Designing a nanobody against a phage tail assembly chaperone

The nanobody covers a mostly helical surface of a tail assembly chaperone from an unclassified Caudoviricetes phage, where nonpolar side chains lie among polar and charged ones. All structures and outcomes here are computed predictions, plausible but untested by experiment.

Target sequence: MTKDIKKLTLDELKKQDERLDKQFDAYISIGDDVYEVKIDEVFRTSKQGKVLDDMIAFFQEGGKRLELLELATPYTSLLLIKHFTDLEIPDDFDDAIAHLQSLIDLGVFEAILNELPEKEVVKTYDKLRDVLNEMTNRFEIAQAEADLVAEQLENEVVKKMFVDGEIETDKQE

Starting nanobody: QVQLQESGGGLVQPGGSLRLSCAASGSNGIIFDVGWYRQPPGKQREWVATILIFGITKYADSVKGRFAISRDNAKNTVYLQMNDLKPEDTAVYYCNAKLVSRESWGQGTQVTVSS

A model of the two together, with the target as the first chain:
Amino acid sequence: MTKDIKKLTLDELKKQDERLDKQFDAYISIGDDVYEVKIDEVFRTSKQGKVLDDMIAFFQEGGKRLELLELATPYTSLLLIKHFTDLEIPDDFDDAIAHLQSLIDLGVFEAILNELPEKEVVKTYDKLRDVLNEMTNRFEIAQAEADLVAEQLENEVVKKMFVDGEIETDKQE
Amino acid sequence: QVQLQESGGGLVQPGGSLRLSCAASGSNGIIFDVGWYRQPPGKQREWVATILIFGITKYADSVKGRFAISRDNAKNTVYLQMNDLKPEDTAVYYCNAKLVSRESWGQGTQVTVSS
């Protein structure tokens, strides 16, 4: 095996970068209709960073609504579809969740996931694991602290109701 | 498409420990939520523990502090470490892989805790 040693010119760098844009076609059926979805052959590190950014935002929403943490796994898979295929996924979180439900009900979600390049999926999860595990640990600690503070705040509200009267407790600013 | 195989059940004395394994195949690299459920004799199947992506874990109150769920991604296997076992933990234990509405179940493994 012989490898040529080349100079990494700006032109050669651009050529190599353009190879990262290659996609392949996948075909998805809904009833008798067939749809084309284009899927990245290689998952760019910069797009993996966008998946991370979206997961960070997701965990921030999860701190406000704990029931959303049960969606962490399917939402991560939806983000693979969002960033590594040409299927349109809304940027707004609530819209994306509603879209996810439609994709599931139509059988499209699993069909697309089965077409993703397995090695690139595994690499993406590996790159995200340590950061998201750390955020998950910090989130659990912050949630426990918030629950303790909320309990203390409720006690302070009760004390003030006996002394000062009613305090509005449904505003969190 | 995801196929699950449980192992590690058996007979154990009260206060003992067992480690259940749930090996998955056919996932195409996609990470699923994996849970353990159990069905005690003559009772309905009940949830025990779940592990989500990135190490998020949840436990039923009856097993908190005694059971620990974990995932080994390299082996595509989820474990349930059961410590301080009690006779009421006697059940057939099932693992379940879930991605929203799509579920796969294992065949179950018997755990018997008796003096």
């Amino acid at each position: 095996m012989t490898k040529d040693i080349k100079k990494l010119t700006l032109d050669e760098l651009k050529k190599q970068d353009e190879r990262l844009d290659k996609q392949f076609d996948a075909y998805i059926s809904i009833g008798d209709d067939v749809y084309e979805v284009k899927i990245d052959e290689v998952f760019r590190t910069s797009k993996q960073g966008k998946v991370l950014d979206d997961m960070i935002a997701f965990f921030q929403e999860g701190g406000k609504r704990l029931e959303l943490l049960e969606l962490a796994t399917p939402y991560t898979s939806l983000l693979l579809i969002k960033h590594f295929t040409d299927l349109e996924i809304p940027d707004d979180f609530d819209d994306a969740i509603a879209h996810l439900q439609s994709l599931i009900d139509l059988g499209v979600f699993e069909a697309i996931l089965n077409e993703l390049p397995e090695k690139e999926v595994v690499k993406t999860y590996d790159k995200l694991r340590d950061v998201l595990n750390e955020m998950t640990n910090r989130f659990e600690i912050a949630q426990a602290e918030a629950d303790l503070v909320a309990e203390q705040l409720e006690n302070e509200v009760v004390k003030k109701m006996f002394v000062d009267g009613e305090i509005e407790t449904d505003k969190q600013e | 498409q995801v196929q699950l195989q449980e192992s590690g059940g058996g007979l154990v004395q009260p206060g003992g420990s067992l480690r259940l394994s749930c090996a998955a195949s056919g996932s195409n690299g996609i990470i699923f939520d994996v849970g353990w459920y159990r069905q005690p004799p003559g009772k309905q199947r009940e949830w025990v523990a779940t592990i989500l992506i990135f190490g998020i874990t949840k436990y039923a109150d009856s097993v908190k502090g005694r059971f620990a769920i974990s995932r080994d991604n390299a082996k595509n296997t989820v474990y349930l470490q059961m410590n301080d076992l009690k006779p009421e933990d006697t059940a057939v234990y099932y693992c379940n892989a879930k991605l929203v509405s799509r579920e796969s179940w294992g065949q179950g493994t018997q755990v018997t805790v008796s003096s």

Numbering runs sequentially along each chain rather than by an antibody scheme. Replacements are always in the binder, and the residues they touch are the target's.

1. Ile31, in the binder's CDR1 loop, rests against the target's Tyr125. Does Ile31→Phe improve binding? No, predicted binding is worse, so the starting design stays. The ring meets Leu113, Leu116 and Val121 instead, the binder shifts, and its Asn28 loses backbone hydrogen bonds to Leu113 and Asn114. The extra bulk seems hard to fit in this version of the loop.

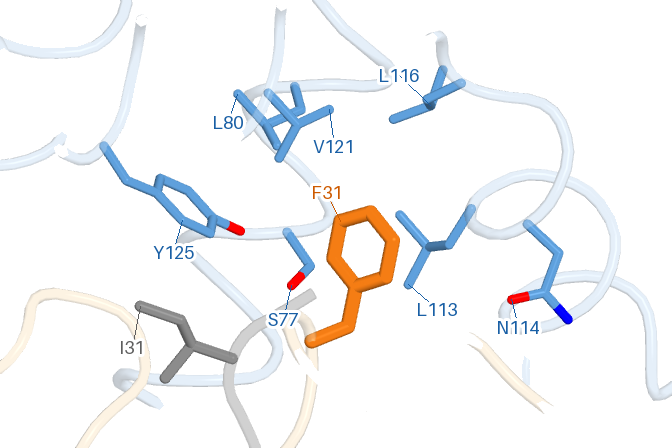
Ile31→Phe near Leu113, Val121 and Tyr125, with the old side chain gray, the new one orange and target residues blue. In every panel, a dashed line is a polar contact in that particular model; only those that persist from model to model count as bonds in the text.

2. Phe32 grazes Thr73, while Ile53 in CDR2 contacts Ala72, Thr73, Thr76 and Tyr125. Would Phe32→Met with Ile53→Phe hurt the binder's grip? Yes, it is expected to weaken greatly. The model cannot place the binder reliably. A ring may crowd position 53, but either replacement could be responsible.

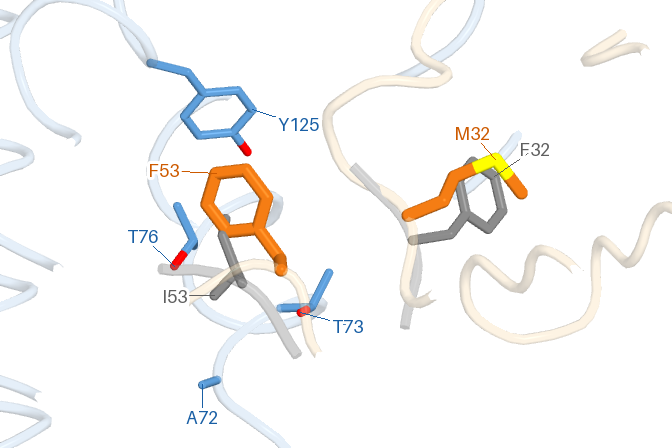
Ile53→Phe and Phe32→Met, with the target's Ala72, Thr73, Thr76 and Tyr125.

3. Asp33 hydrogen-bonds to Thr73, and Val100 in CDR3 lies against Pro74 and Ile104. With Asp33→Glu and Val100→Ile, is binding tighter or looser than before? Far looser, by prediction, with no dependable binding position. Each side chain gains a carbon, suggesting little spare room at one site or both.

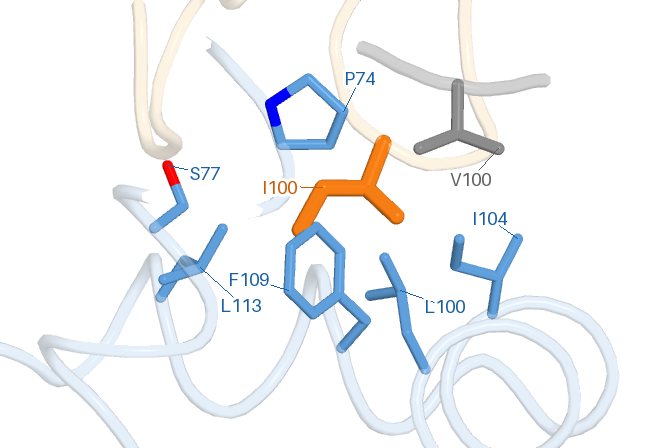
Val100→Ile laid onto the earlier pose, near the target's Pro74, Ile104 and Phe109.

4. Ile53→Val shortens the side chain touching Ala72, Thr73, Thr76 and Tyr125. Is it true that this impairs recognition? No, predicted recognition improves, making this the best design so far. Valine keeps Ala72 and Thr73, including the backbone hydrogen bond to Thr73. Despite touching less, it may let the loop settle more comfortably.

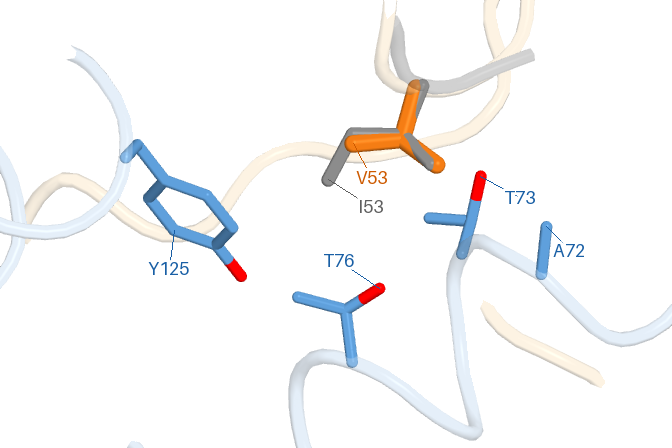
Ile53→Val beside the target's Ala72, Thr73, Thr76 and Tyr125.

5. Ile30 touches Leu113, and Ile31 touches Tyr125. Should we worry that Ile30→Val with Ile31→Phe might wreck binding? No, the pair should enhance it, and both are kept. Val30 takes up Tyr125, while Phe31 reaches Leu113, Val121 and Tyr125. The binder's Asn28 loses its backbone hydrogen bonds, but Ser27 gains a bond to Asn114 and framework Asn73 one to Asp126. Smaller residues at 30 and 53 may accommodate the ring that fared poorly in design 1.

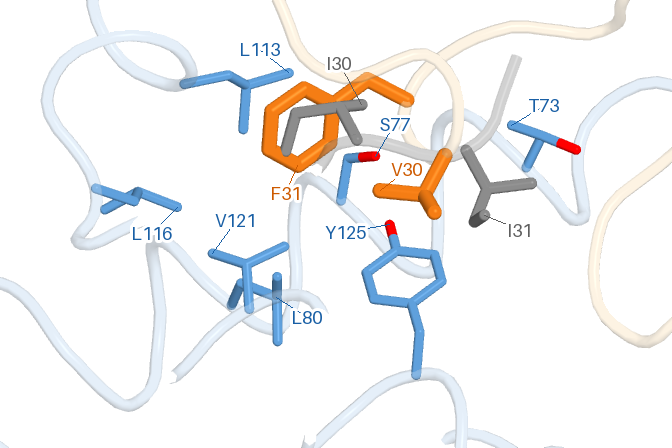
Ile30→Val and Ile31→Phe near the target's Leu113, Val121 and Tyr125.

6. Phe54 in CDR2 nestles among Met55, Phe59, Thr76, Leu128, Arg129 and Leu132. Does Phe54→Tyr improve binding? No, predicted binding is much worse, and the replacement is dropped. Tyrosine keeps those neighbors and gains hydrogen bonds to Thr76 and Thr136, but CDR1 loses its Ser27–Asn114 bond and Phe31–Leu113 contact. Fitting a hydroxyl into this largely nonpolar pocket may unsettle the rest of the interface.

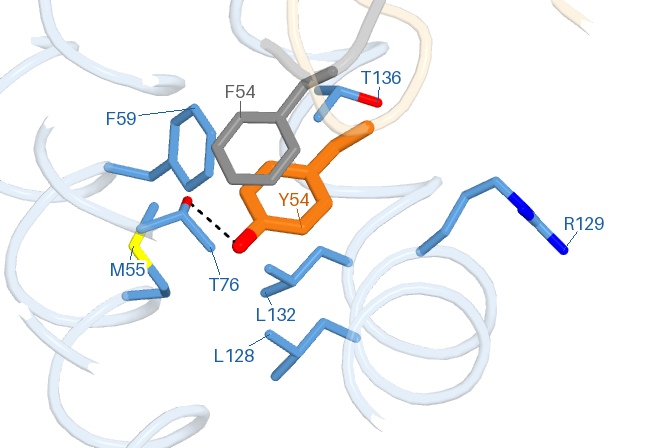
Phe54→Tyr among the target's Met55, Phe59, Thr76, Leu128 and Leu132.

7. Gly26 in CDR1 just brushes Asn114. Would Gly26→Gln hurt the grip? Yes, the model predicts a severe loss and finds no convincing placement. So light a contact explains little, but the loop may need glycine's backbone freedom.

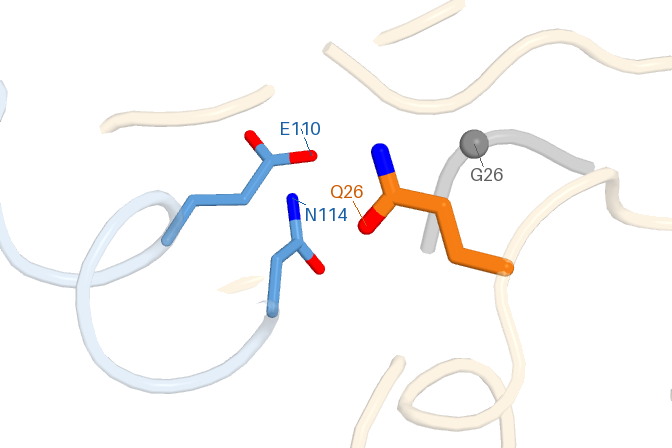
Gly26→Gln laid onto the earlier pose, near the target's Glu110 and Asn114.

8. Phe32 now leans on Glu110. Does the Phe32→Tyr variant bind more tightly or more loosely than the best design so far? Much more loosely, the model predicts. Tyrosine only grazes Thr73, and the binder's Ser27 and Asn73 lose their hydrogen bonds. In this setting the hydroxyl apparently finds no partner.

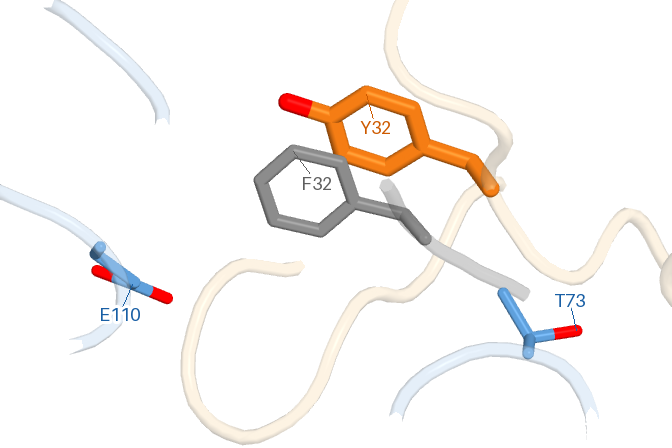
Phe32→Tyr with the target's Thr73 and Glu110.

9. Phe32→Pro replaces the same ring against Glu110. Is it true that recognition suffers? Yes, predicted recognition falls sharply, and the binder's position becomes uncertain. Proline removes the aromatic surface and constrains the backbone, either of which could distort CDR1.

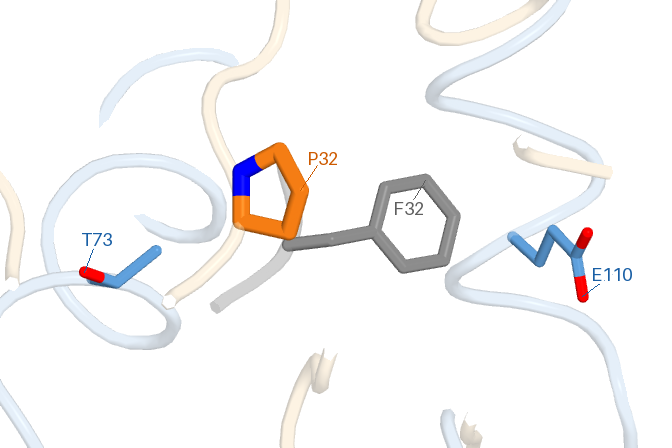
Phe32→Pro with the target's Thr73 and Glu110.

10. Val30 sits against Tyr125. Should Val30→Tyr worry us? Yes, binding is predicted to worsen greatly. The ring adds Glu118, Val121 and Val122, but the binder's Val53 loses Ala72 and its Phe54 loses Leu128 and Arg129. Bulk here probably levers CDR2 away.

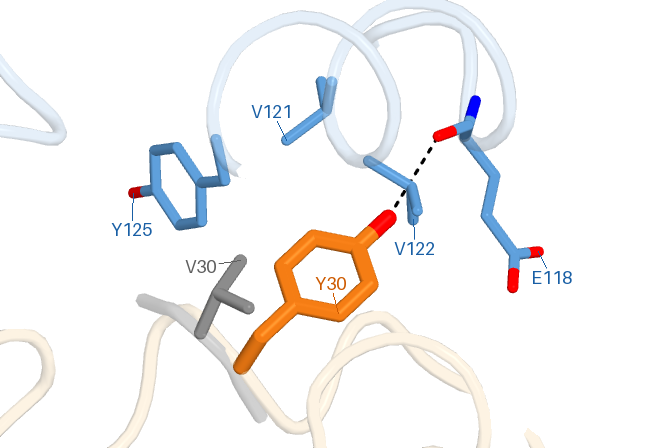
Val30→Tyr beside the target's Glu118, Val121, Val122 and Tyr125.

11. Leu52 in CDR2 lightly touches Leu69 and Thr73. Does Leu52→Ile improve binding? Yes, according to the model, and this becomes the best design so far. Isoleucine adds only a faint contact with Ala72, hardly an explanation. Its branching near the backbone may steady the loop.

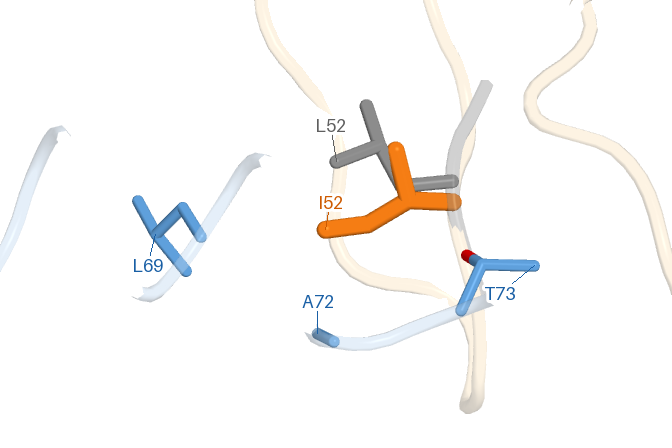
Leu52→Ile near the target's Leu69, Ala72 and Thr73.

12. Phe31 contacts Leu113 and Val121, and Phe54 fills the pocket between Phe59 and Leu132. Would Phe31→Ser with Phe54→Asp hurt the grip? Yes, it is expected to weaken drastically, and no reliable complex emerges. Small polar groups probably cannot stand in for rings on these greasy patches, though the two effects cannot be separated.

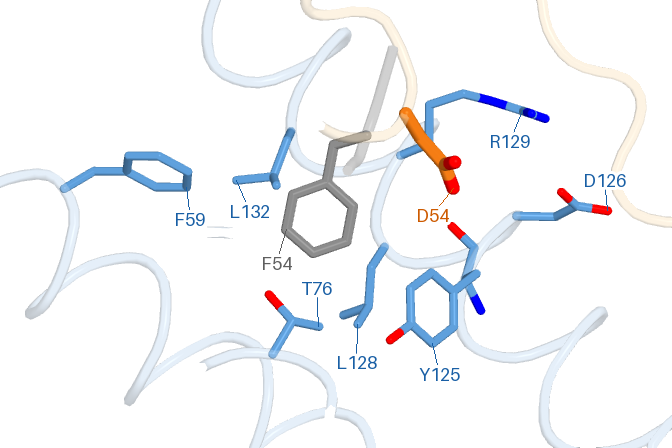
Phe54→Asp laid onto the earlier pose, among the target's Phe59, Leu128, Arg129 and Leu132.

13. Phe32 skims Thr73 and Glu110, Val53 contacts Ala72, Thr73, Thr76 and Tyr125, and Arg102 in CDR3 brushes Glu110. Do Phe32→Tyr, Val53→Ile and Arg102→Ser together tighten or loosen binding? They loosen it greatly in the prediction, leaving no trustworthy placement. Undoing design 4 and removing a positive charge near Glu110 could both contribute, as could the tyrosine.

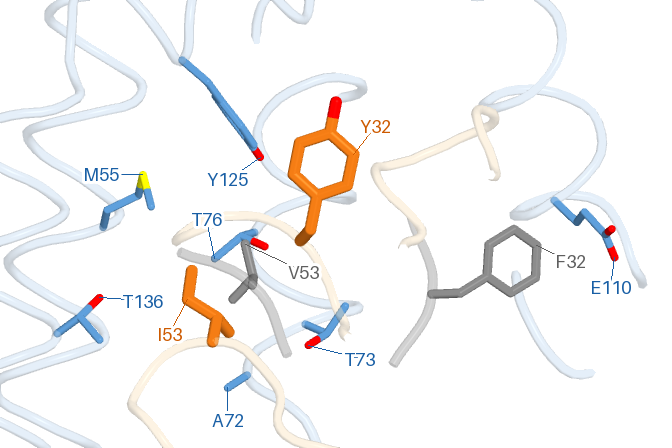
Val53→Ile and Phe32→Tyr, with the target's Ala72, Thr73, Thr76, Glu110 and Tyr125.

14. Gly29 in CDR1 has no lasting contact with the target. Is it true that Gly29→Leu impairs recognition? No, predicted recognition holds about steady, and glycine is retained. Leucine finds no partner either, probably because it faces away, although the binder's Leu99 picks up Glu110.

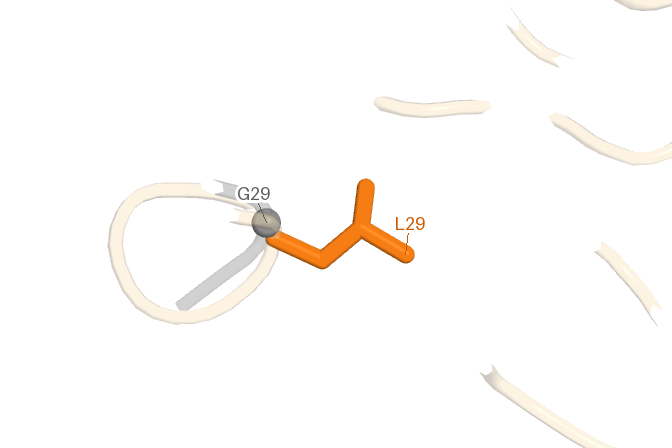
Gly29→Leu, with no target residue close enough to be drawn.

15. Asn28 lies loosely by Asn114, Glu118, Val121 and Val122, Phe32 skims Thr73 and Glu110, and Lys58 in CDR2 has no steady partner. Should we fear combining Asn28→Leu, Phe32→Tyr and Lys58→Ser? No, binding should strengthen, and all three are kept. Leu28 settles against Glu118, Val121 and Val122, Tyr32 hydrogen-bonds to Glu110, and Ser58 stays free. Leucine suits the two valines and may position the loop so that tyrosine finds the partner it lacked in design 8, but no single replacement can claim the gain.

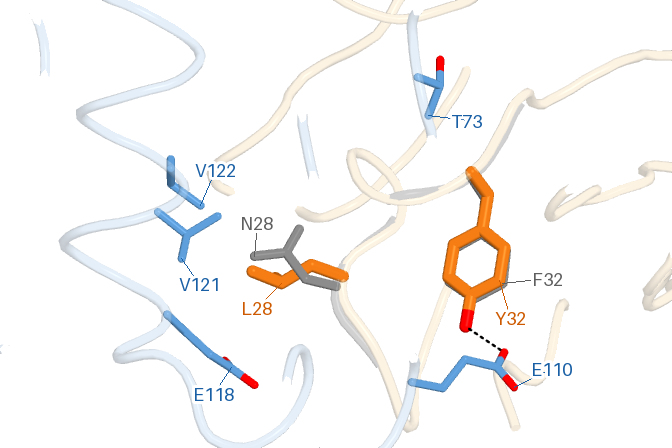
Asn28→Leu and Phe32→Tyr with the target's Glu110, Glu118, Val121 and Val122.

16. Leu99 in CDR3 rests against Phe109 and Glu110. Does Leu99→Phe improve binding? No, predicted binding is far worse, so leucine stays. The ring also reaches Leu113, but the binder shifts and its Val100 loses Pro74. The site seems too tight for phenylalanine.

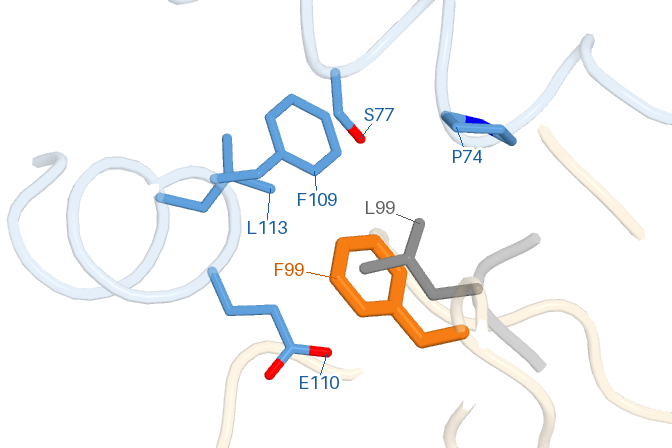
Leu99→Phe near the target's Pro74, Phe109, Glu110 and Leu113.

17. Tyr32 bonds to Glu110, Ile52 grazes Ala72 and Thr73, and Phe54 occupies its pocket. Would Tyr32→Met, Ile52→His and Phe54→Ile hurt the grip? Yes, a large loss is predicted. His52 presses against Ala72, Thr73 and Thr76, but Met32 lacks the hydrogen bond, Ile54 misses Met55 and Phe59, and the binder shifts. An underfilled pocket is one plausible cause among several.

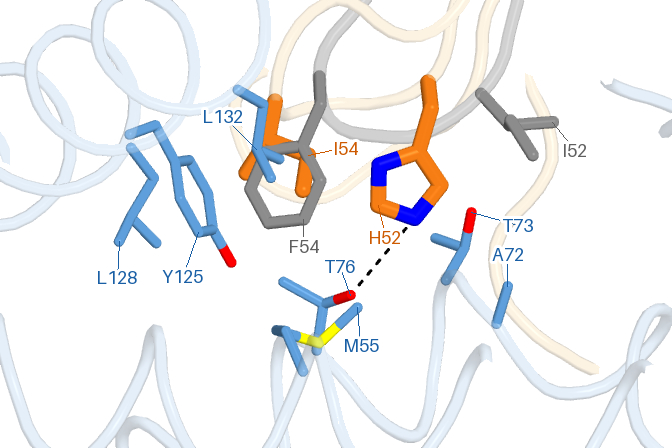
Phe54→Ile and Ile52→His with the target's Met55, Thr73, Thr76, Leu128 and Leu132.

18. Gly55 in CDR2 makes no consistent contact. Does Gly55→Leu bind more tightly or more loosely than the best design so far? Far more loosely, by prediction. Leucine reaches Arg129 and Leu132, but the binder moves, breaking its Tyr32–Glu110 bond and pulling Leu28 off Glu118 and Val121. The turn probably needs glycine's small size or flexibility.

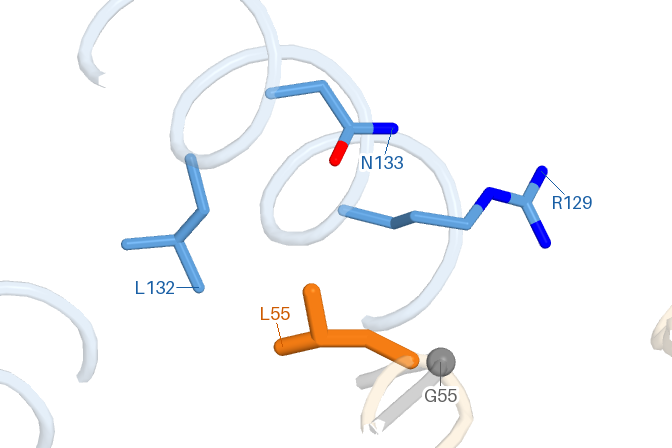
Gly55→Leu, with the old binder laid onto the new pose, near the target's Arg129, Leu132 and Asn133.

Design 15 is the best overall, with a confidently modelled interface and far better predicted binding than the start. It carries Asn28→Leu, Ile30→Val, Ile31→Phe, Phe32→Tyr, Leu52→Ile, Ile53→Val and Lys58→Ser.

Final nanobody: QVQLQESGGGLVQPGGSLRLSCAASGSLGVFYDVGWYRQPPGKQREWVATIIVFGITSYADSVKGRFAISRDNAKNTVYLQMNDLKPEDTAVYYCNAKLVSRESWGQGTQVTVSS

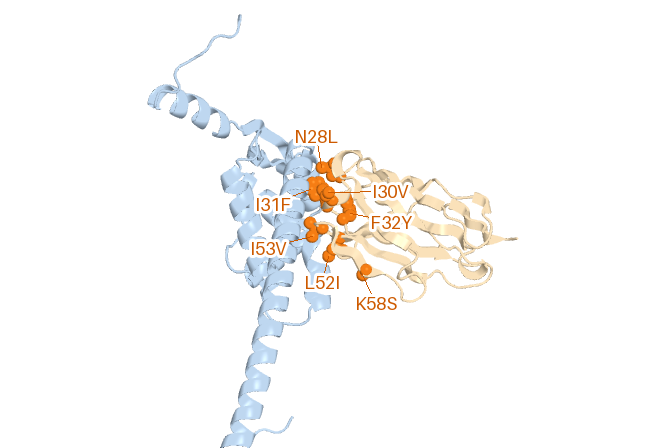
The whole final complex, with the target pale blue, the binder pale orange and side chains that differ from the start as orange spheres.

The predictions favor closely fitted nonpolar side chains. In CDR2, the binder's Phe54 fills the pocket lined by Met55, Phe59, Leu128 and Leu132, with compact Val53 against Ala72 and Thr73, and Ile52 alongside. In CDR1, Leu28, Val30 and Phe31 cover the target's Leu113, Val121, Val122 and Tyr125. In CDR3, Leu99 meets Phe109, and Val100 meets Pro74 and Ile104. Polar partners complete the interface: the binder's Ser27 with Asn114, Asp33 with Thr73, Asn73 with Asp126, and Tyr32 and Arg102 with Glu110.

The predictions disfavor rings at binder positions 30 and 99, a hydroxyl on the ring at 54, proline at 32, and giving up the glycines at 26 and 55. Added contacts often cost others elsewhere, and Phe31 and Tyr32 are favored only alongside other replacements, so each side chain is best judged together with its neighbors.